Q: How can a small helical binder grip a surface where lysines and arginines sit among tyrosines, small nonpolar side chains and exposed backbone? The target is excinuclease ABC subunit C from Flavobacteriaceae, and the binder has 91 residues.

Target sequence: MPFCYIIYSPQLDSYYTGSCANFDLRLKAHNSKKYVASYTSKSDDWKRFLVIQTETNKHALRLERKIKQMKSRVFIENLKKYPELVDKIKKQTSI

Starting binder: SFRRILKRIIRIIHNVLVRAQDLGEVEAQKAMERGDSEALEKLLEFIGKTNPLADQSMALADKLGVDIDEDDDEEEVERVARELVNEAANQ

Predicted starting complex, target first:
């Protein structure tokens, strides 16, 4: 079952949004130190913030895209605070 | 038109990257279950290296108004993604 996820780095005080088929393994990949200096990640302390299961991979991708387009830390924090907001955005991105 | 062709190329590339990450996770789970820590490490590295590329392709798709939901060349996307993951696991 696919997921749209949000993770948080206390070191960076930053959120990151993605989608995946296996959250535990994707989180391990984000925290792997082997390629951090070479390419992308500035941190290895990423933690689960919110994980949203969807019916299809396309729905997870639409949800990821929508959350990234908001470009809003407050929106991300509200998603965890208000479960009805998660329900709303899932409905808006279905199909 | 050139813009429509460019949009299709970006969609296909993004879909390959996303599918390869998902397949990489499947293969990493299998490697973990059989105790193959070398393959697991290579697959986690592959997933991590592709992540910024997937982010960049999504950002570009957004700028160009690309619909990433459309399925262009699904069979070819799947085949290329599987090849990338198999190569990563067997380096």
């Amino acid at each position: 079952m696919p997921f749209c996820y949000i993770i948080y780095s206390p070191q960076l005080d930053s959120y990151y949004t993605g989608s995946c088929a296996n959250f535990d393994l994707r989180l391990k990949a984000h925290n792997s130190k082997k390629y951090v200096a070479s390419y992308t990640s500035k941190s290895d302390d990423w933690k689960r913030f919110l994980v949203i299961q969807t019916e299809t991979n396309k729905h997870a991708l639409r949800l990821e895209r929508k959350i990234k387009q908001m470009k809003s830390r407050v929106f991300i924090e509200n998603l965890k605070k208000y479960p009805e907001l998660v329900d709303k955005i899932k409905k808006q991105t279905s199909i | 038109s050139f813009r429509r062709i460019l949009k299709r190329i970006i969609r296909i590339i993004h879909n390959v990257l996303v599918r390869a990450q998902d397949l990489g996770e499947v293969e990493a789970q299998k490697a973990m279950e059989r105790g193959d820590s070398e393959a697991l490490e290579k697959l986690l590295e592959f997933i991590g290296k592709t992540n910024p590329l997937a982010d960049q392709s999504m950002a570009l798709a957004d700028k160009l108004g690309v619909d990433i939901d459309e399925d262009d060349d699904e069979e070819e996307v799947e085949r290329v993604a599987r090849e990338l993951v198999n190569e990563a696991a067997n380096q």

A: It has to balance charge, hydrogen bonding and shape. Each step makes one or more swaps in the binder and is compared with the reference, the best design so far. All structures and outcomes here are computed, not measured.

Q: Is the interaction likely to be reinforced by H14→F, E25→M and M58→W together?

A: No, likely badly undermined. Binder E25, in helix 1, hydrogen-bonds to the backbone of target A21 and N22 and pairs with R26, which methionine cannot mimic. Binder M58 lies against target E64 and R65, while binder H14 has no lasting contact. The variant has no reliable docked structure, and no single swap can be blamed.

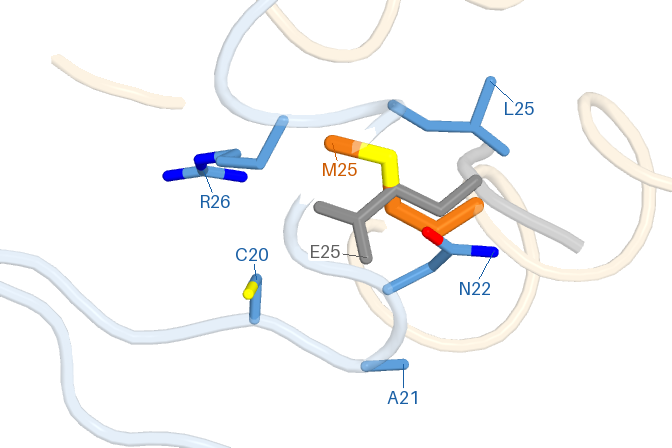
Binder E25→M, with the old side chain gray, the new one orange, and target residues including A21, N22 and R26 blue. The close-ups each come from a single predicted structure, whose polar contacts are dashed; the text goes by what most predictions agree on, which may be fewer bonds.

Q: What is the predicted consequence of E25→K, P52→D and D55→G?

A: Decline, and a large one. Binder E25 and D55 form salt bridges with target R26 and K68 respectively, while binder P52 has no steady partner. Reversing one charge and deleting the other may explain it, but the swaps come together and the variant cannot be placed with confidence.

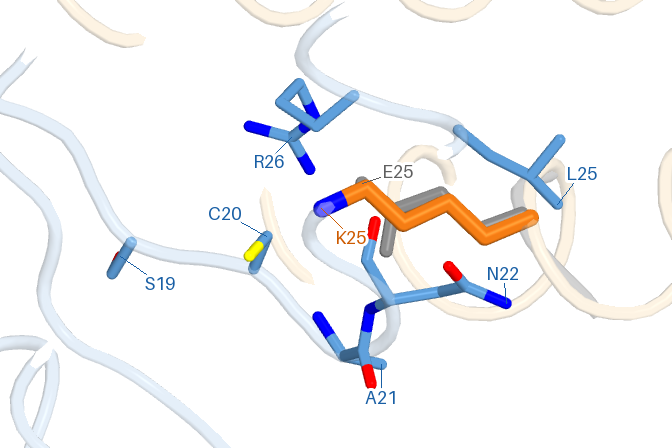
E25→K, laid onto the earlier design's pose, near target A21, N22 and R26.

Q: Assume E41→D is introduced. Is binding predicted to drop?

A: Yes, it is predicted to drop. Binder E41, in helix 2, rests against target K34 and forms a salt bridge with it. Aspartate, one carbon shorter, hardly reaches that lysine, and binder E25 also stops packing against target R26.

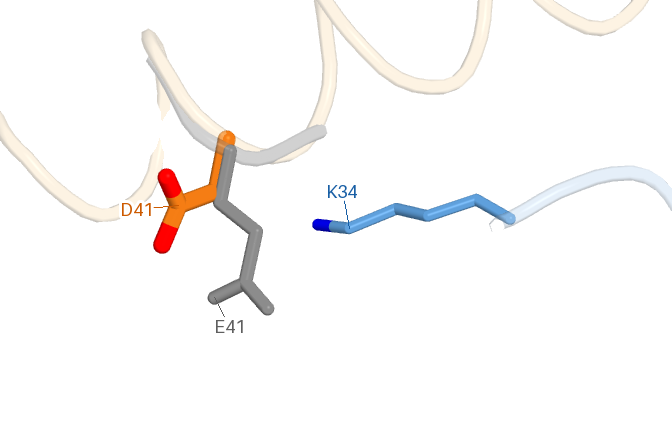
E41→D beside target K34.

Q: What happens to affinity with Q29→E?

A: Predicted affinity falls. Both side chains hydrogen-bond from helix 1 to target N22. Binder E41 loses its packing against target K34, but the local contacts do not explain the result.

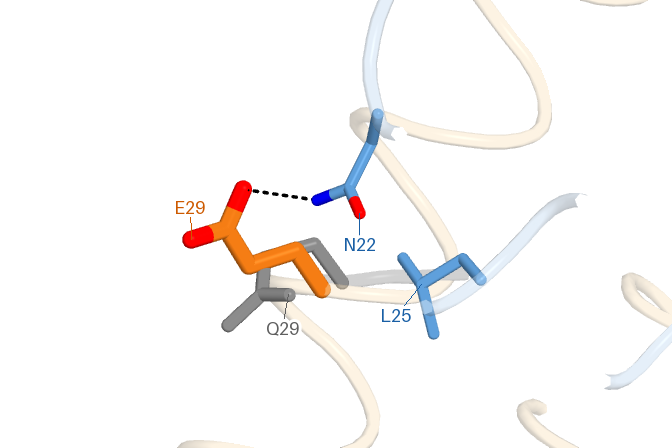
Q29→E with target N22 and L25.

Q: Is D55→E tolerated without loss of affinity?

A: No, much of the predicted affinity is lost. Both acids contact target Y16 from helix 2 and hydrogen-bond to it. Glutamate escapes the like charge of target E64 but gives up the salt bridge to K68, suggesting that aspartate's length places the charge better.

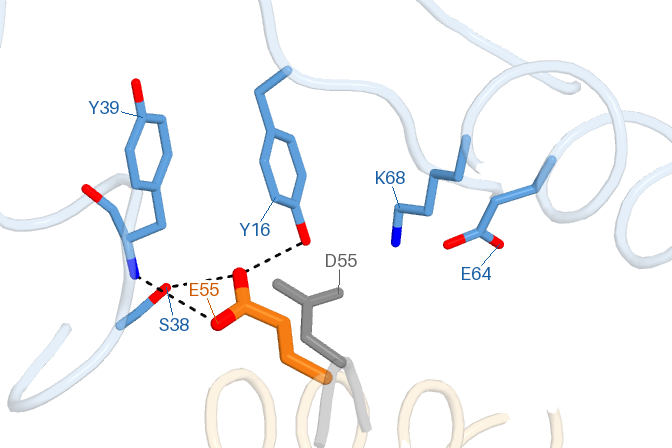
D55→E among target Y16, E64 and K68.

Q: Is the interaction likely to be reinforced by Q21→E?

A: No, likely much undermined. This helix 1 position still leans on target R26 and even adds a salt bridge. However, binder E25, I47 and K49 lose their packing against target N22, A29 and Y35 respectively, so the new pair may come at the expense of the wider fit.

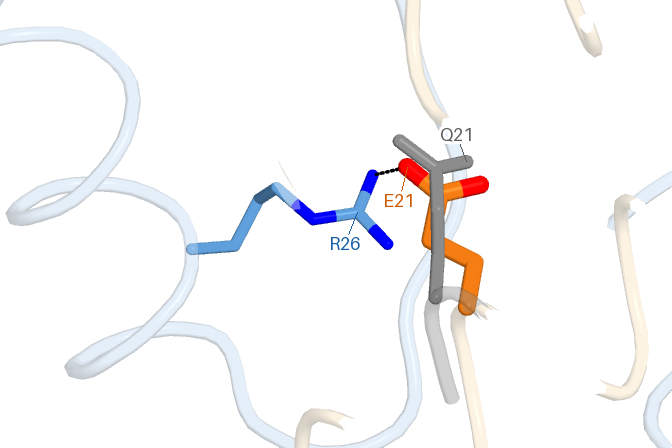
Q21→E beside target R26.

Q: How would you sum up the modelled effect of Q21→P?

A: Improvement, and this becomes the reference. Proline only grazes target R26, but binder N51 gains a hydrogen bond to that arginine and binder D22 settles against target C20. Binder K49, M58 and D62 each lose some packing. The compact ring may leave the arginine freer to meet other partners.

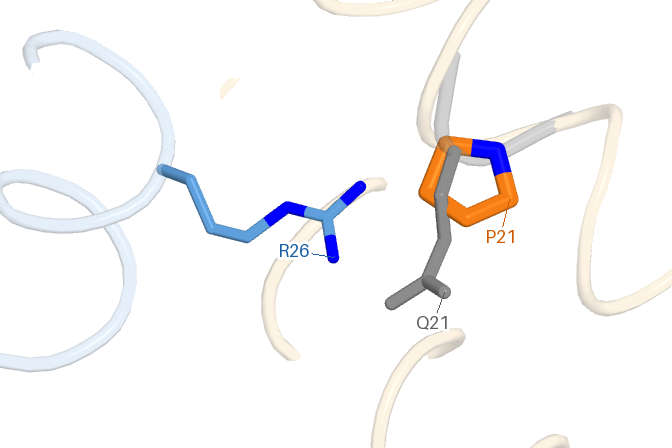
Q21→P beside target R26.

Q: Suppose E41→R is introduced. Is binding predicted to drop?

A: Yes, a sharp drop is predicted. The salt bridge to target K34 disappears, and arginine merely brushes target Y35. Binder N51 gains packing against target R26 but loses its hydrogen bond to target Y16. Repulsion from the lysine plausibly contributes.

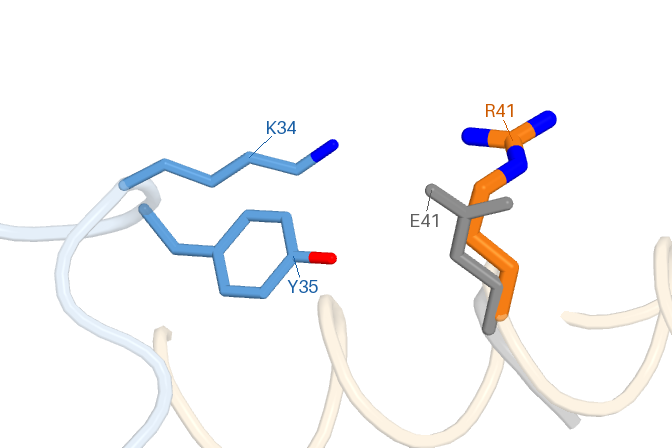
E41→R with target K34 and Y35.

Q: What happens to affinity when G48→Y is introduced?

A: Computed affinity holds about steady, so the swap is not kept. Glycine in helix 2 scarcely meets the target. Tyrosine lies against target A29, Y35 and S41 and hydrogen-bonds to S41 and the Y35 backbone, while binder M58 regains target E64. Why these additions bring no benefit is unclear.

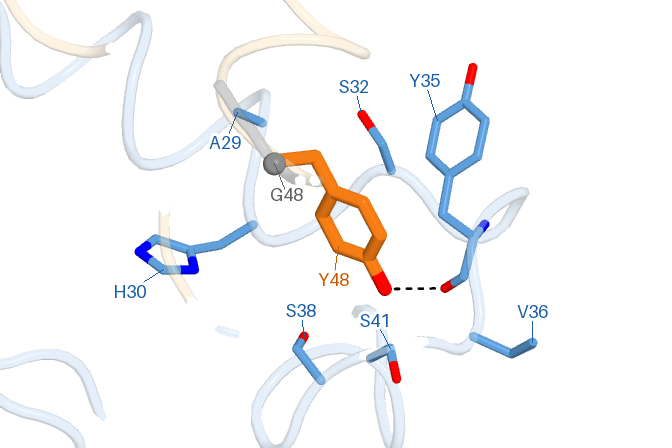
G48→Y among target A29, Y35 and S41.

Q: Is E74→Q tolerated without loss of affinity?

A: No, predicted affinity falls steeply. This helix 3 position only skims target K58 before and after, so contacts do not account for it. Removing a negative charge may weaken longer-range attraction to the basic surface.

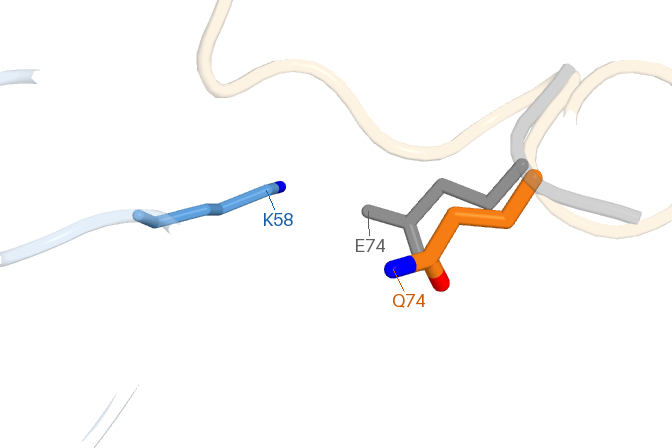
E74→Q near target K58.

Q: Are H14→Y, M32→Q and E87→A together likely to reinforce the interaction?

A: Yes, it is likely reinforced, and all three enter the reference. In helix 1, binder Y14 now lightly touches target L61, and binder Q32 grazes target K28 as well as L25, which methionine already skims. Binder position 87, in helix 3, has no steady contact either way. Such faint changes offer little explanation, and credit cannot be divided.

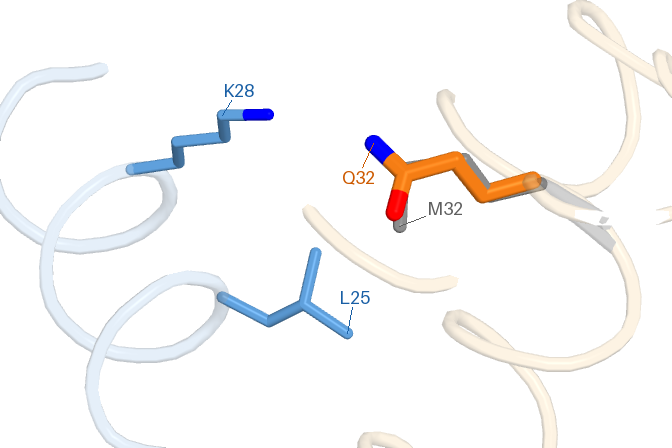
M32→Q with target L25 and K28.

Q: What is expected of D62→L?

A: Decline. Binder D62, in helix 2, forms a salt bridge with target R65, whereas leucine makes only glancing contact with target R65 and Q69. Binder D69 shifts its salt bridge from target R62 to R65, which apparently does not make up for the missing acid.

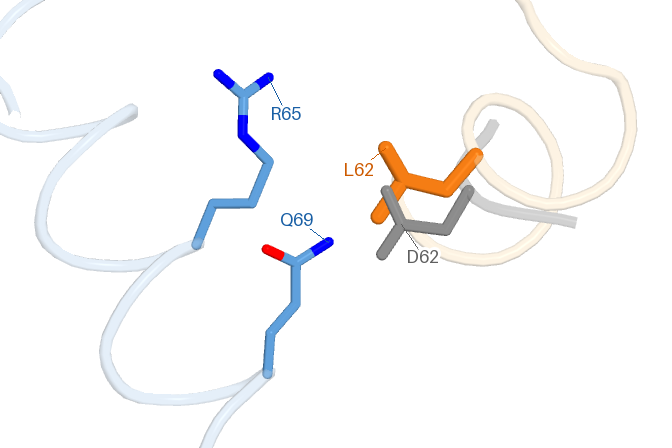
D62→L with target R65 and Q69.

Q: Assume E25→D is introduced. Is binding predicted to drop?

A: Yes, it is predicted to drop. Aspartate keeps the backbone hydrogen bonds and the salt bridge, but its packing moves from target R26 to A21. Binder N51 and P52 gain target Y35, while binder D22, I47 and I68 lose contacts. The shorter acid may pull the binder into a poorer position.

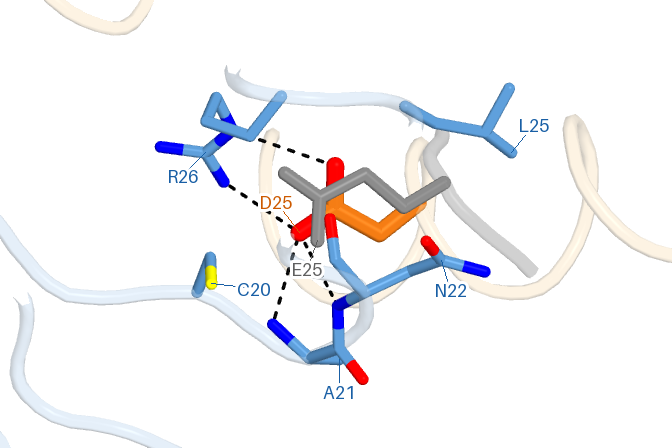
E25→D with target A21, N22 and R26.

Q: What does A28→L do to affinity?

A: Predicted affinity falls a long way. Either side chain in helix 1 hardly meets target L25. With leucine, binder E25 loses its hydrogen bond to the target A21 backbone and its packing against N22, and binder Q29 loses its bond to target N22. The bulk seems to disturb this neighbouring network.

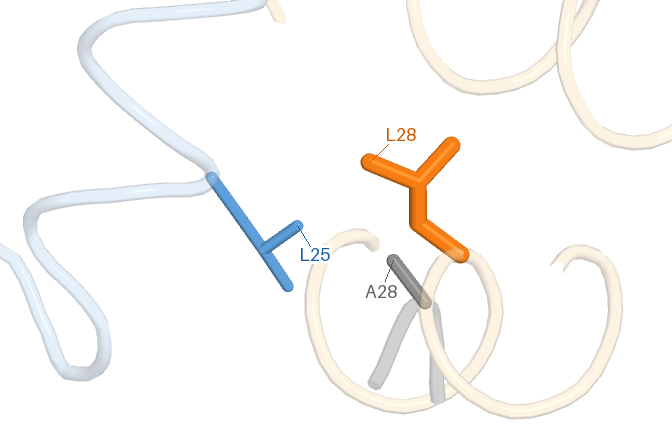
A28→L beside target L25.

Q: Are E25→Y, D62→L and E70→Q tolerated together?

A: No, a large loss of affinity is predicted, with no dependable binding arrangement. The swaps remove the acids paired with target R26 and R65, plus a loop acid near target K58. D62→L is unfavourable alone, but the shares of the other two are unknown.

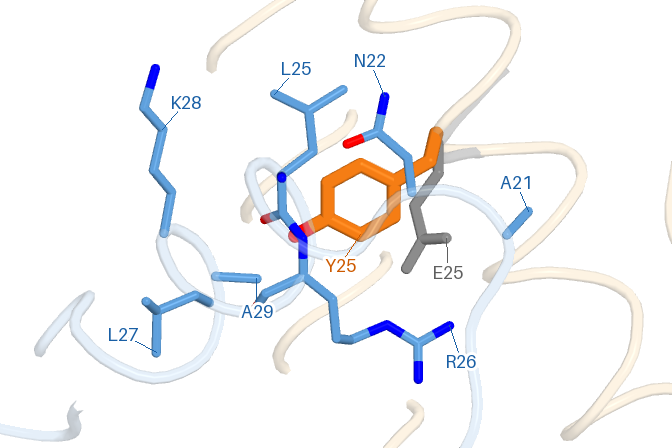
E25→Y, laid onto the earlier design's pose, near target A21, N22 and R26.

Q: Is E41→D likely to reinforce the interaction in the present reference?

A: No, it is likely left much as is, and E41 stays. The salt bridge to target K34 goes, and aspartate finds no steady partner. The same swap sets back the starting design, where glutamate also packs against that lysine, so there may now be less to lose.

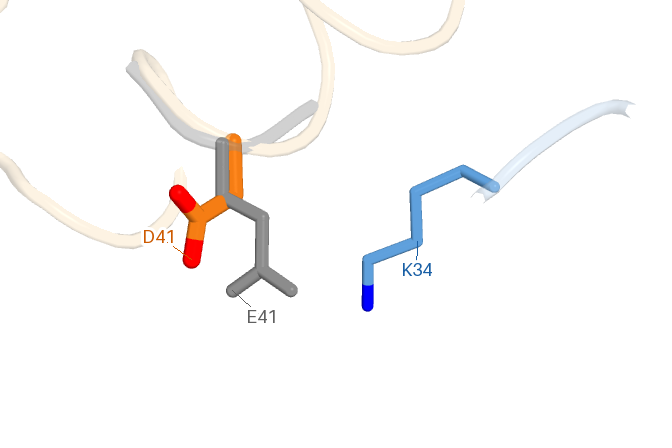
E41→D near target K34.

Q: What verdict describes the predicted effect of L44→F?

A: Decline, a severe one. Leucine in helix 2 nestles against target L25 and K28, while phenylalanine keeps only L25. Binder I47 also leaves target A29, and binder I68 loses its backbone hydrogen bond to target K58. The rigid ring probably fits this spot poorly.

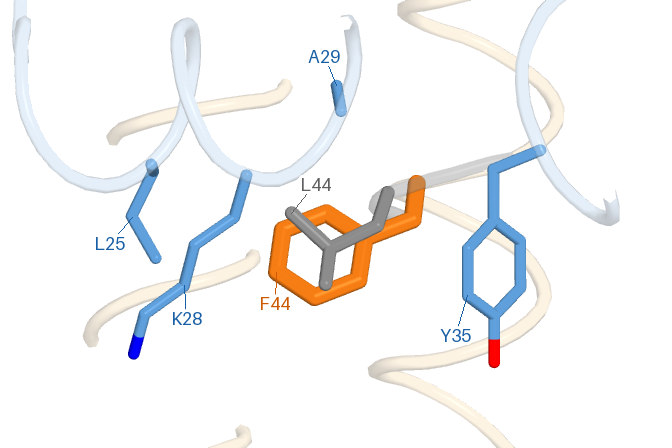
L44→F among target L25, K28, A29 and Y35.

Q: Suppose P52→H is introduced. Is binding predicted to drop?

A: No, it is predicted to rise, and this becomes the reference. Both residues rest against target S38, and binder P21 now packs against target R26. Removing proline may let helix 2 sit more comfortably, though the contacts alone do not establish that.

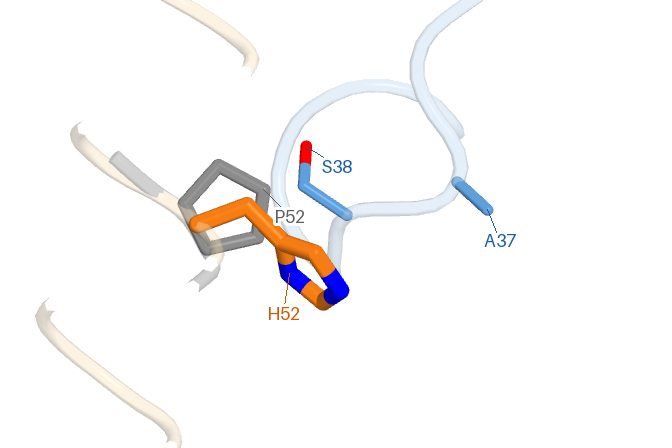
P52→H with target A37 and S38.

Q: Which design comes out best overall?

A: The one carrying H14→Y, Q21→P, M32→Q, P52→H and E87→A. It is predicted to bind far better than the start, and its interface is modelled with confidence.

Final binder: SFRRILKRIIRIIYNVLVRAPDLGEVEAQKAQERGDSEALEKLLEFIGKTNHLADQSMALADKLGVDIDEDDDEEEVERVARELVNAAANQ

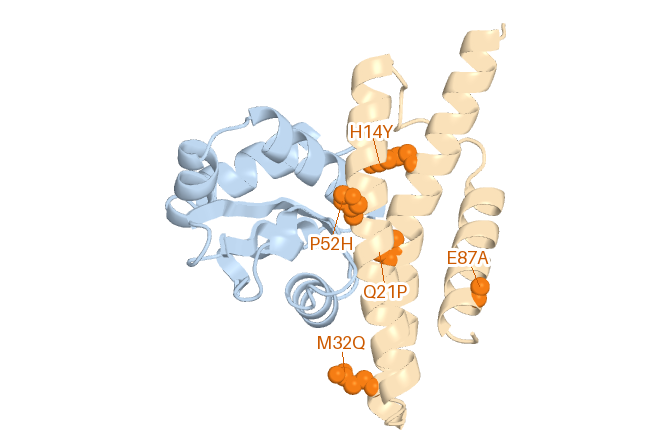
The whole final complex, with the target pale blue, the binder pale orange, and side chains that differ from the start as orange spheres.

Q: What does this target want from a binder?

A: The predictions favour well-placed acids supported by modest nonpolar packing. In helix 1, binder D22 and E25 engage target R26 and the backbone around A21, with glutamate preferred at 25 and neutral glutamine at 29. In helix 2, binder N51 hydrogen-bonds to target Y16 and R26, and the short acid D55 links target Y16 and K68. Acids are also favoured at binder positions 41, 62 and 74, while binder D69 and D71 meet target K58.

Binder V18, L44, I47, M58 and I68 supply the nonpolar contacts, though only position 44 is tested alone. The models prefer proline at binder position 21 and histidine at 52, and support Y14, Q32 and A87 only as a group.

The predictions argue against extra bulk at binder positions 28 and 44, a positive charge at 41, a change of acid length at 25 or 55, and new acids at 21 or 29. They favour judging each swap by the whole interface, since an added salt bridge or broader contact need not improve predicted binding.